# Mutating a minibinder against a clostridial cyclodeaminase/cyclohydrolase domain-containing protein

Target, a cyclodeaminase/cyclohydrolase domain-containing protein from Clostridia: MNDTAKICREISDSADMGKLALSRLIKRCRDASFCSVMADMFANYHELYNDAQEIIRELGRHDSGASPRQKKPMLIGLALNTAIDSTPSHLSEMLVQGCAMSLINIARAENECVRADAKAMCLCKRARRNEQENIQRLLKFV

Starting binder: DIIYALKILIMAASIAIRYLRRKIAALKKAGATDENKRKIKKHKKLKEKLEKIRKILKKLLKKAQ

Modelled complex:
Amino acid sequence: MNDTAKICREISDSADMGKLALSRLIKRCRDASFCSVMADMFANYHELYNDAQEIIRELGRHDSGASPRQKKPMLIGLALNTAIDSTPSHLSEMLVQGCAMSLINIARAENECVRADAKAMCLCKRARRNEQENIQRLLKFV
Amino acid sequence: DIIYALKILIMAASIAIRYLRRKIAALKKAGATDENKRKIKKHKKLKEKLEKIRKILKKLLKKAQ
Repeated sequence: MNDTAKICREISDSADMGKLALSRLIKRCRDASFCSVMADMFANYHELYNDAQEIIRELGRHDSGASPRQKKPMLIGLALNTAIDSTPSHLSEMLVQGCAMSLINIARAENECVRADAKAMCLCKRARRNEQENIQRLLKFV
Repeated sequence: DIIYALKILIMAASIAIRYLRRKIAALKKAGATDENKRKIKKHKKLKEKLEKIRKILKKLLKKAQ
């Protein structure tokens, strides 16, 4: 598989998962500050998703984002944890864990896809920094 | 794909188990009221169920690797 395509698919999948998670958690949030952080995170994932999709499209490929096999387990985990406790403290801890998993996946793809185009590598660095910033902001609510 | 799904479910269960453990400990420190005892029993029951599920998921993950 083309290294540019591999990196961009990882970014697209990760961003798509983030968008889905945040769209579900925003509906349960009553804390204005926490909602504001989640909305900003959603917007950043949306931009990363679109930018990754554009590069995939430029390669003549089609991608529909994260698969149902990825989404379904995440939705089950979200439902479980919100049913137990939906406070910003618990939900932010859960989101930090998800961001850390995403960061590791993006970093692994970056390390493996050494021949990726400069545009894709630049986007990958943006995606990594996005997850790091997400974690920093979320930790304030833990 | 199945490996990723199992890792996500294990992570979600682990987060829930850690939260329940902390909640039980806090309730024990808050005193032995009837309400606190009821909450502890409810949380313990759920925690034990999740621990069993997580054990099964970890076994499946090991087989898939």

All structures and outcomes here are computed rather than measured, so real binding may differ.

## Y19I/R22A

The starting binder is the first template. Its Y19 lies against target I84, D85 and H90 and hydrogen-bonds to D85, while its R22 forms a salt bridge with target E93. How does Y19I/R22A compare?

Prediction: The mutant ranks lower. I19 still touches D85 and H90, but A22 makes no lasting contact. Binder K23 reaches I84 and pairs with D85, apparently too little to offset the lost polar bonds.

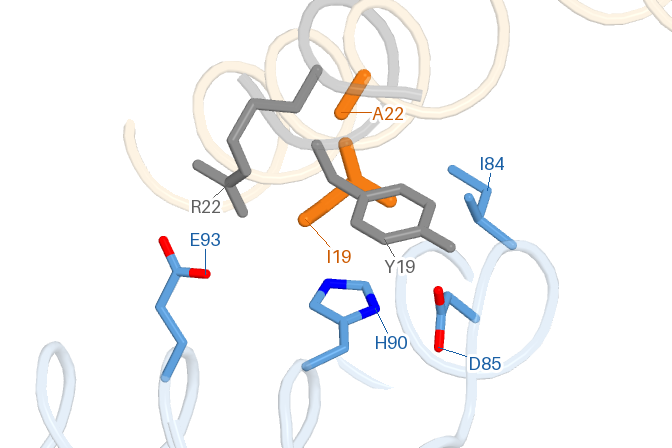
Y19I/R22A near target I84, D85, H90 and E93, with old side chains gray, new ones orange and target residues blue. Dashes in these pictures mark polar contacts in a single prediction; the description keeps to bonds found in a majority of the models.

## L9M/R22E

Binder L9, in the first helix, rests on target P73 and I76, and binder R22 pairs with target E93. What does L9M/R22E do?

Prediction: It is computed to be strongly unfavorable, with no reliable placement on the target. Glutamate may repel E93, and flexible methionine may fit less well than leucine.

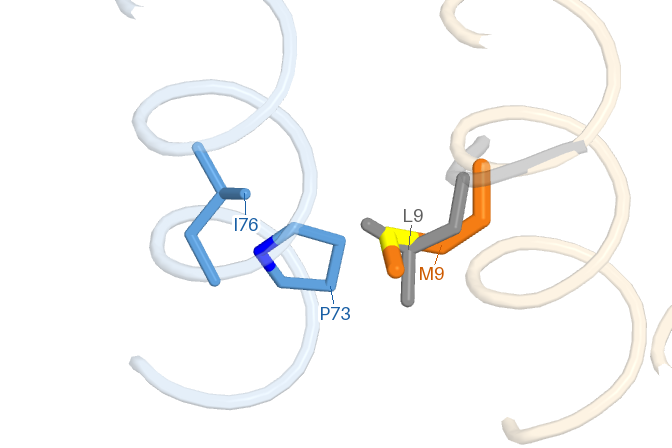
L9M beside target P73 and I76.

## A16L/L20I

Binder A16 touches target L80 and hydrogen-bonds to N81 through backbone, while binder L20 covers target I84. How does A16L/L20I fare?

Prediction: The mutant ranks far lower, and its position is uncertain. Leucine may crowd a close approach between the helices, although L20I could also contribute.

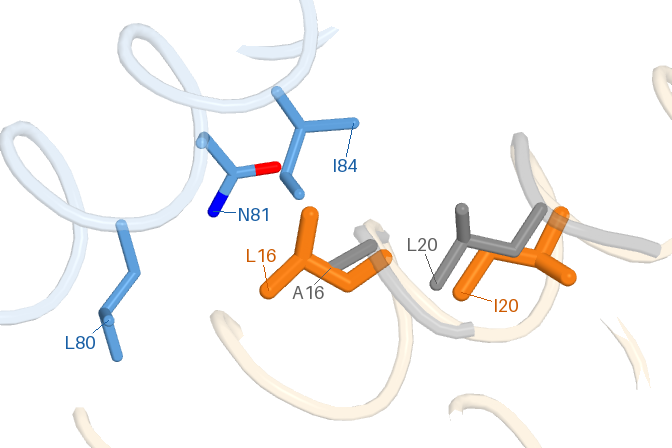
A16L/L20I with target L80, N81 and I84.

## M11R/R22K

Binder M11 lies on target Q97 and M101, and binder R22 bridges to target E93. What follows from M11R/R22K?

Prediction: The ranking falls steeply, and no dependable complex emerges. Lysine preserves the charge at 22, so suspicion falls more on placing charged arginine against nonpolar M101.

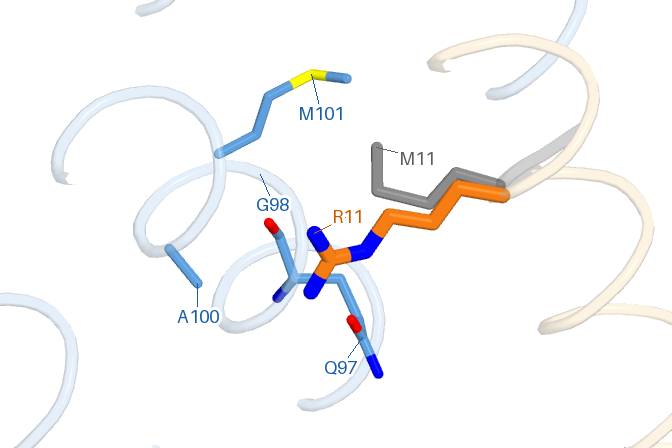
M11R, laid onto the template's pose, near target Q97, G98 and M101.

## A5W/A12F

Binder A5 touches target P73. Binder A12 faces target G77 and has a backbone hydrogen bond with N81. What is the effect of A5W/A12F?

Prediction: This mutant ranks higher and becomes the template. W5 lies along target K72, P73 and I76 and hydrogen-bonds to the R69 backbone. F12 keeps the alanine's contacts and adds M74, L78 and M94, plausibly filling the space left by G77's lack of a side chain. Binder Y4 gains target P73 and the Q70 backbone, while binder I8 loses M74. Either ring, or both, could explain the gain.

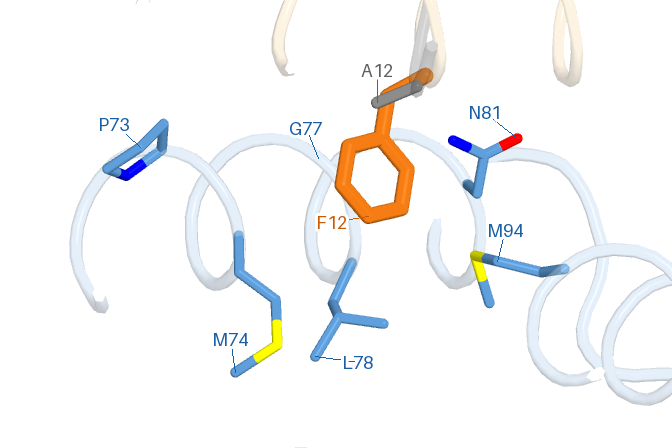
A12F among target M74, G77, L78, N81 and M94.

## A16E/L50W

Binder A16 keeps its backbone bond with target N81, and L50, in the binder's second helix, touches target L80. How does A16E/L50W rank?

Prediction: It ranks far below the template, without a trustworthy pose. Both replacements are larger and may hold the binder away from L80.

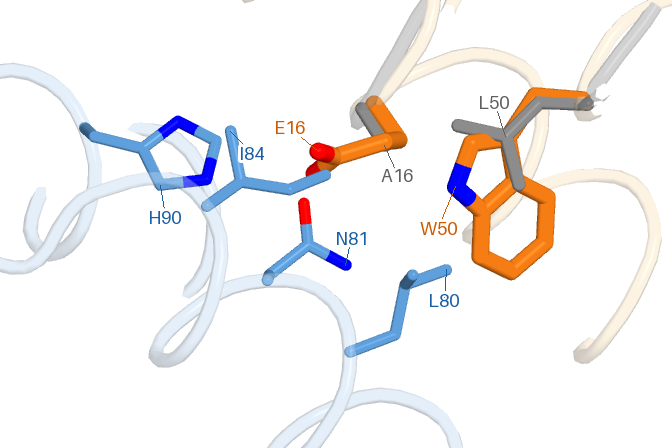
A16E/L50W, laid onto the template's pose, near target L80, N81 and I84.

## L9F/A16F

Binder L9 contacts target P73 and I76, and binder A16 sits by target N81. What happens with L9F/A16F?

Prediction: The pair is computed to be highly unfavorable, leaving the docking unresolved. Unlike position 12, these sites may lack room for a ring.

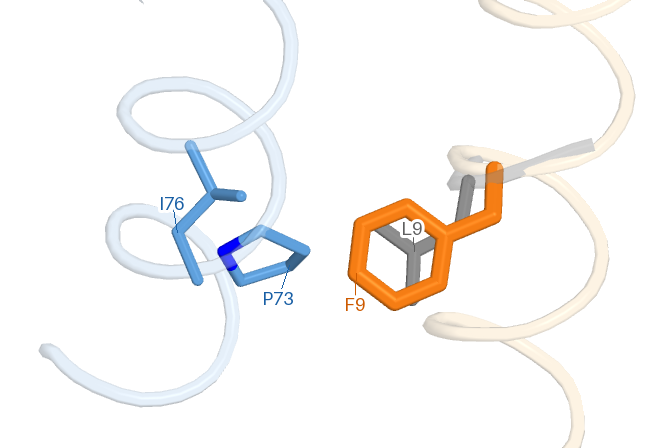
L9F against target P73 and I76.

## L9I/A16Y

Again, binder L9 starts on target P73 and I76, and binder A16 by target N81. Where does L9I/A16Y land?

Prediction: The mutant ranks much lower and has no convincing placement. Isoleucine only rearranges leucine's atoms, so tyrosine's bulk at 16 seems the likelier cause.

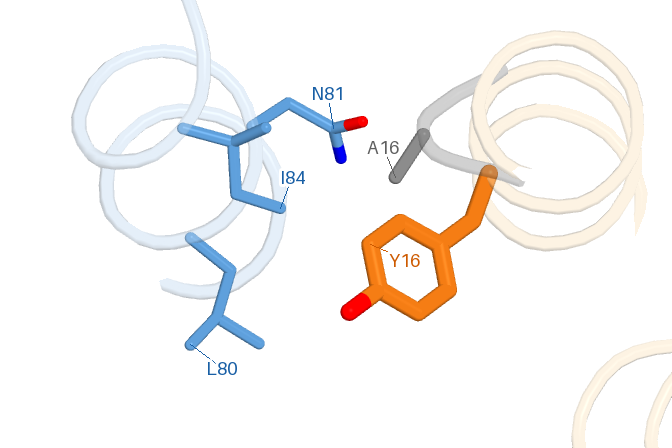
A16Y next to target L80, N81 and I84.

## L46Y

From the second helix, binder L46 leans on target I84. What does L46Y change?

Prediction: This single mutation is computed to be unfavorable. Y46 makes no consistent target contact, although binder M11 regains target M101. A compact aliphatic side chain probably suits I84 better than a long, polar-tipped ring.

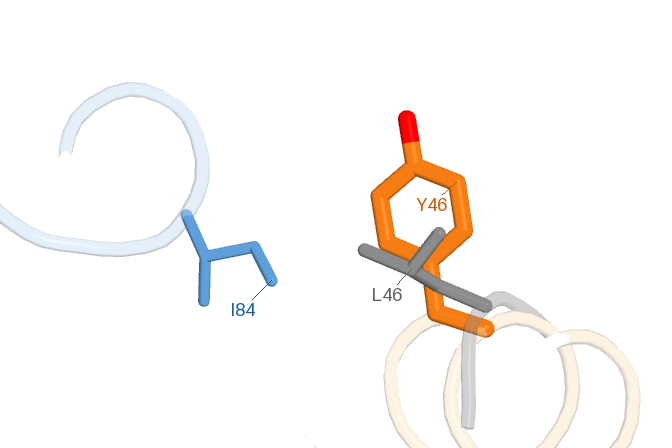
L46Y near target I84.

## F12T/L50Q

Binder F12 nestles among target M74, G77, L78 and M94, and binder L50 meets target L80. How does F12T/L50Q compare?

Prediction: It ranks much lower, and the model cannot place it with confidence. Both mutations trade hydrophobic packing for polar groups, probably leaving greasy target surface poorly covered.

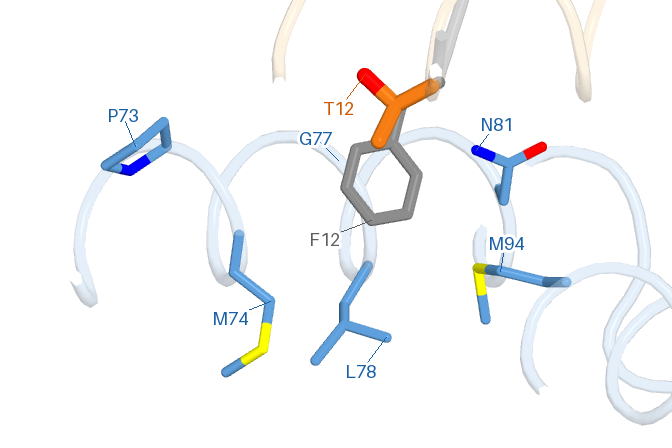
F12T among target M74, G77, L78 and M94.

## I15D/R18F

Binder I15 rests on target M94 and Q97, and in this template binder R18 forms a salt bridge with target E93. What comes of I15D/R18F?

Prediction: The result is computed to be very unfavorable. D15 hydrogen-bonds to target H90 and Q97 but brings negative charge close to E93, while F18 makes no stable contact. Binder K23 pairs with target D85. Charge repulsion and lost packing on M94 likely outweigh the new bonds.

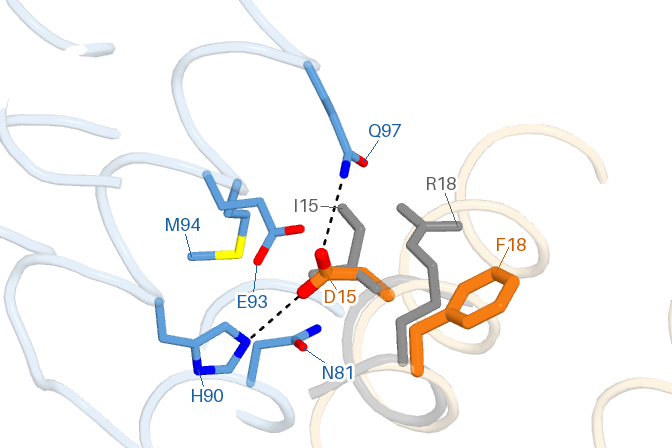
I15D/R18F with target H90, E93, M94 and Q97.

## Y19R/L50D

Binder Y19 spans target I84, D85 and H90, hydrogen-bonding to D85, and binder L50 covers target L80. What is the outcome of Y19R/L50D?

Prediction: The mutant drops far down the ranking, with no well-defined pose. Arginine could in principle pair with D85, so a charged aspartate against L80 is the more obvious suspect.

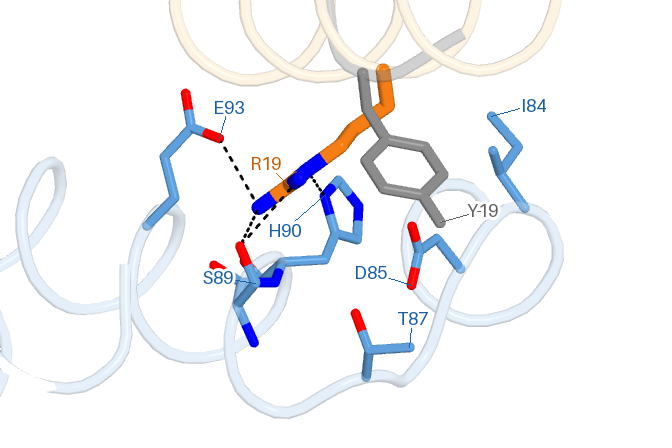
Y19R near target I84, D85, H90 and E93.

## L9N/L46I

Binder L9 sits on target P73 and I76, and binder L46 on target I84. How does L9N/L46I do?

Prediction: It ranks far lower, and its docking is unreliable. Polar asparagine probably suits the nonpolar P73 and I76 poorly, though isoleucine's different branching at 46 may also matter.

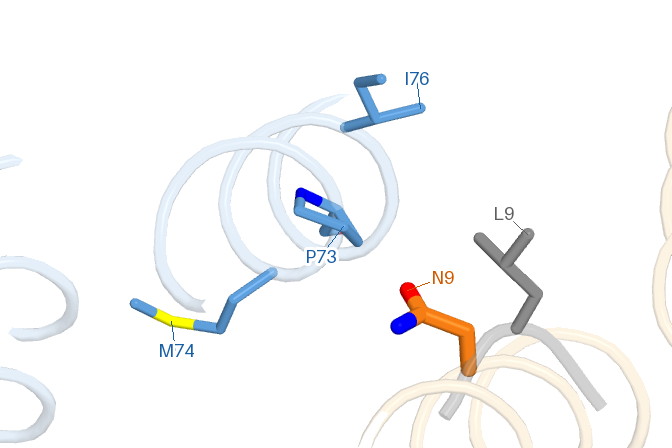
L9N beside target P73, M74 and I76.

## M11F/R18Q

In this template, binder M11 only grazes target Q97, while binder R18 pairs with target E93. What results from M11F/R18Q?

Prediction: The pair is computed to be strongly favorable, and this mutant becomes the template. F11 settles on target Q97 and M101, whereas Q18 merely brushes E93 and Q97. The ring's broad nonpolar face is a plausible source of the gain, but the mutations are not tested separately. The salt bridge from 18 appears dispensable.

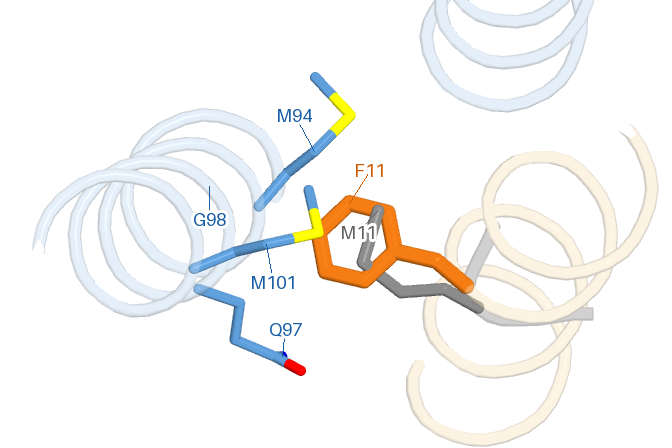
M11F with target M94, Q97, G98 and M101.

## I8L/I15W

Binder I8 touches target P73 and M101, and binder I15 touches target M94 and Q97. How does I8L/I15W rank?

Prediction: The mutant ranks far beneath the template, with no credible pose. Tryptophan may be too large for a site that seems fitted to isoleucine, although I8L could share the blame.

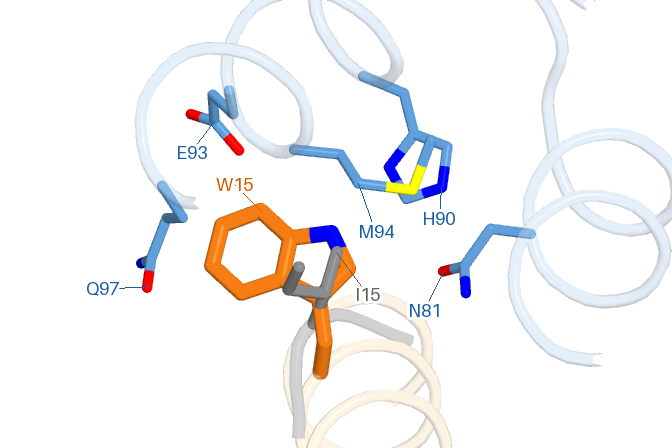
I15W near target H90, E93, M94 and Q97.

## D1Q/W5Y

Binder D1, at the chain's tip, scarcely reaches target R69. Binder W5 hydrogen-bonds to the R69 backbone and lies on target K72, P73 and I76. What does D1Q/W5Y do?

Prediction: The ranking is essentially unchanged, and the template stays. Q1 remains marginal, while Y5 rests on R69, K72 and P73. Binder Y4 loses its contacts with target Q70 and P73, but binder I8 gains Q70 and M74. These shifts may roughly cancel.

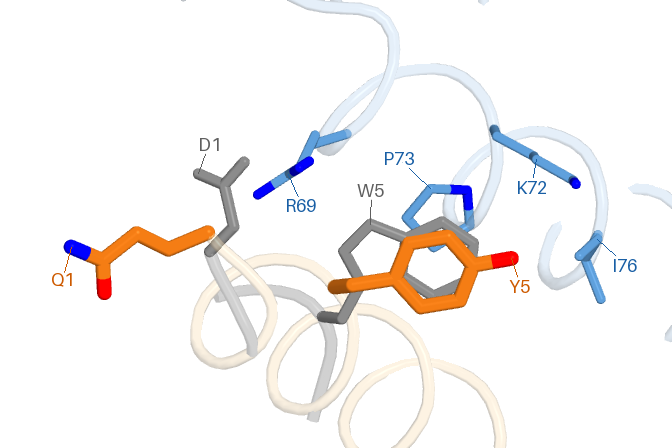
D1Q/W5Y with target R69, K72, P73 and I76.

## F12S/L50R

Binder F12 fills the space around target M74, G77, L78 and M94, and binder L50 contacts target L80. How does F12S/L50R fare?

Prediction: It is computed to be severely unfavorable, and no clear pose remains. Serine would leave the hollow empty, and arginine would bring charge to a hydrophobic contact.

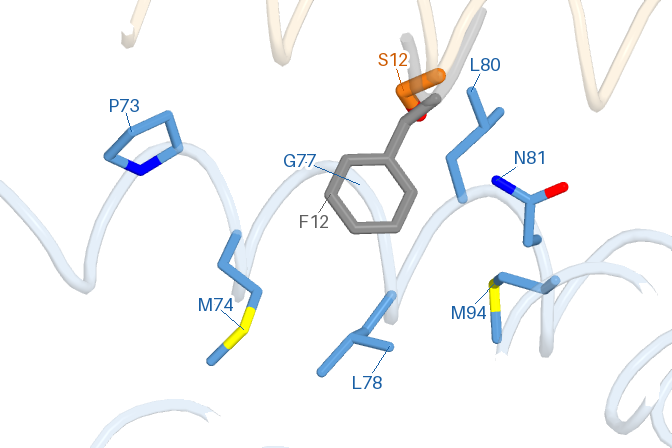
F12S, laid onto the template's pose, among target M74, G77, L78 and M94.

## Y19Q

Binder Y19 hydrogen-bonds to target D85 and lies against I84, D85 and H90. What is the effect of Y19Q?

Prediction: The mutant ranks higher and is carried forward. Q19 gives up I84 but keeps H90 and the hydrogen bond to D85, and binder K23 forms a salt bridge with D85. That bridge also appears in lower-ranking mutants, so it cannot be the whole explanation. Glutamine may suit this polar edge by keeping the bond that isoleucine cannot make, with less bulk than tyrosine.

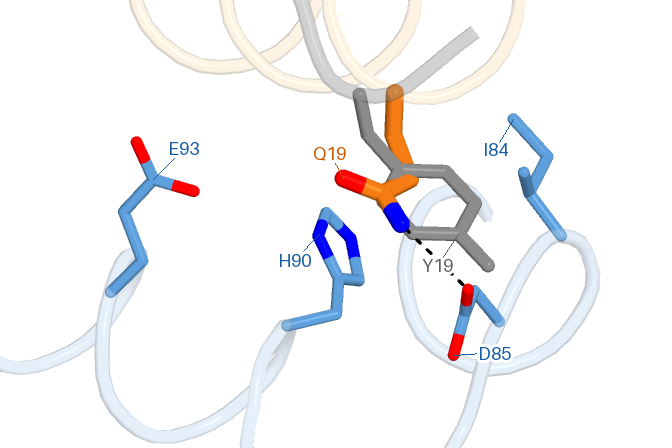
Y19Q near target I84, D85, H90 and E93.

## What this target wants from a binder

The best design carries A5W/M11F/A12F/R18Q/Y19Q and ranks far above the start, with a confidently predicted interface.

Final binder: DIIYWLKILIFFASIAIQQLRRKIAALKKAGATDENKRKIKKHKKLKEKLEKIRKILKKLLKKAQ

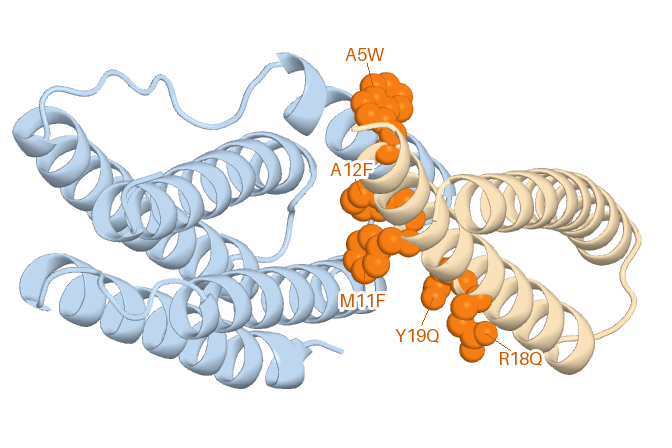
The final complex, with the target pale blue, the binder pale orange and the mutated side chains as orange spheres.

The predictions favor aromatic side chains along the binder's first helix: tryptophan or tyrosine at 5 over target P73, phenylalanine at 11 on Q97 and M101, and phenylalanine at 12 among M74, G77, L78 and M94. Around these, they favor keeping aliphatic binder residues I8, L9, I15, L20, L46 and L50, which cover the target's hydrophobic surface from P73 to M101. Binder position 16, close to target L80 and N81, seems to need a side chain as small as alanine.

At the polar edge, the favored design has binder Q19 and K23 engaging target D85, and binder R22 pairing with target E93.

The predictions argue against bulk at binder positions 15 and 16, tyrosine at 46, polar or charged groups at 9, 12 and 50, arginine at 11, and acids near target E93. Only L46Y and Y19Q are tested alone, so the other preferences are inferred from paired mutations.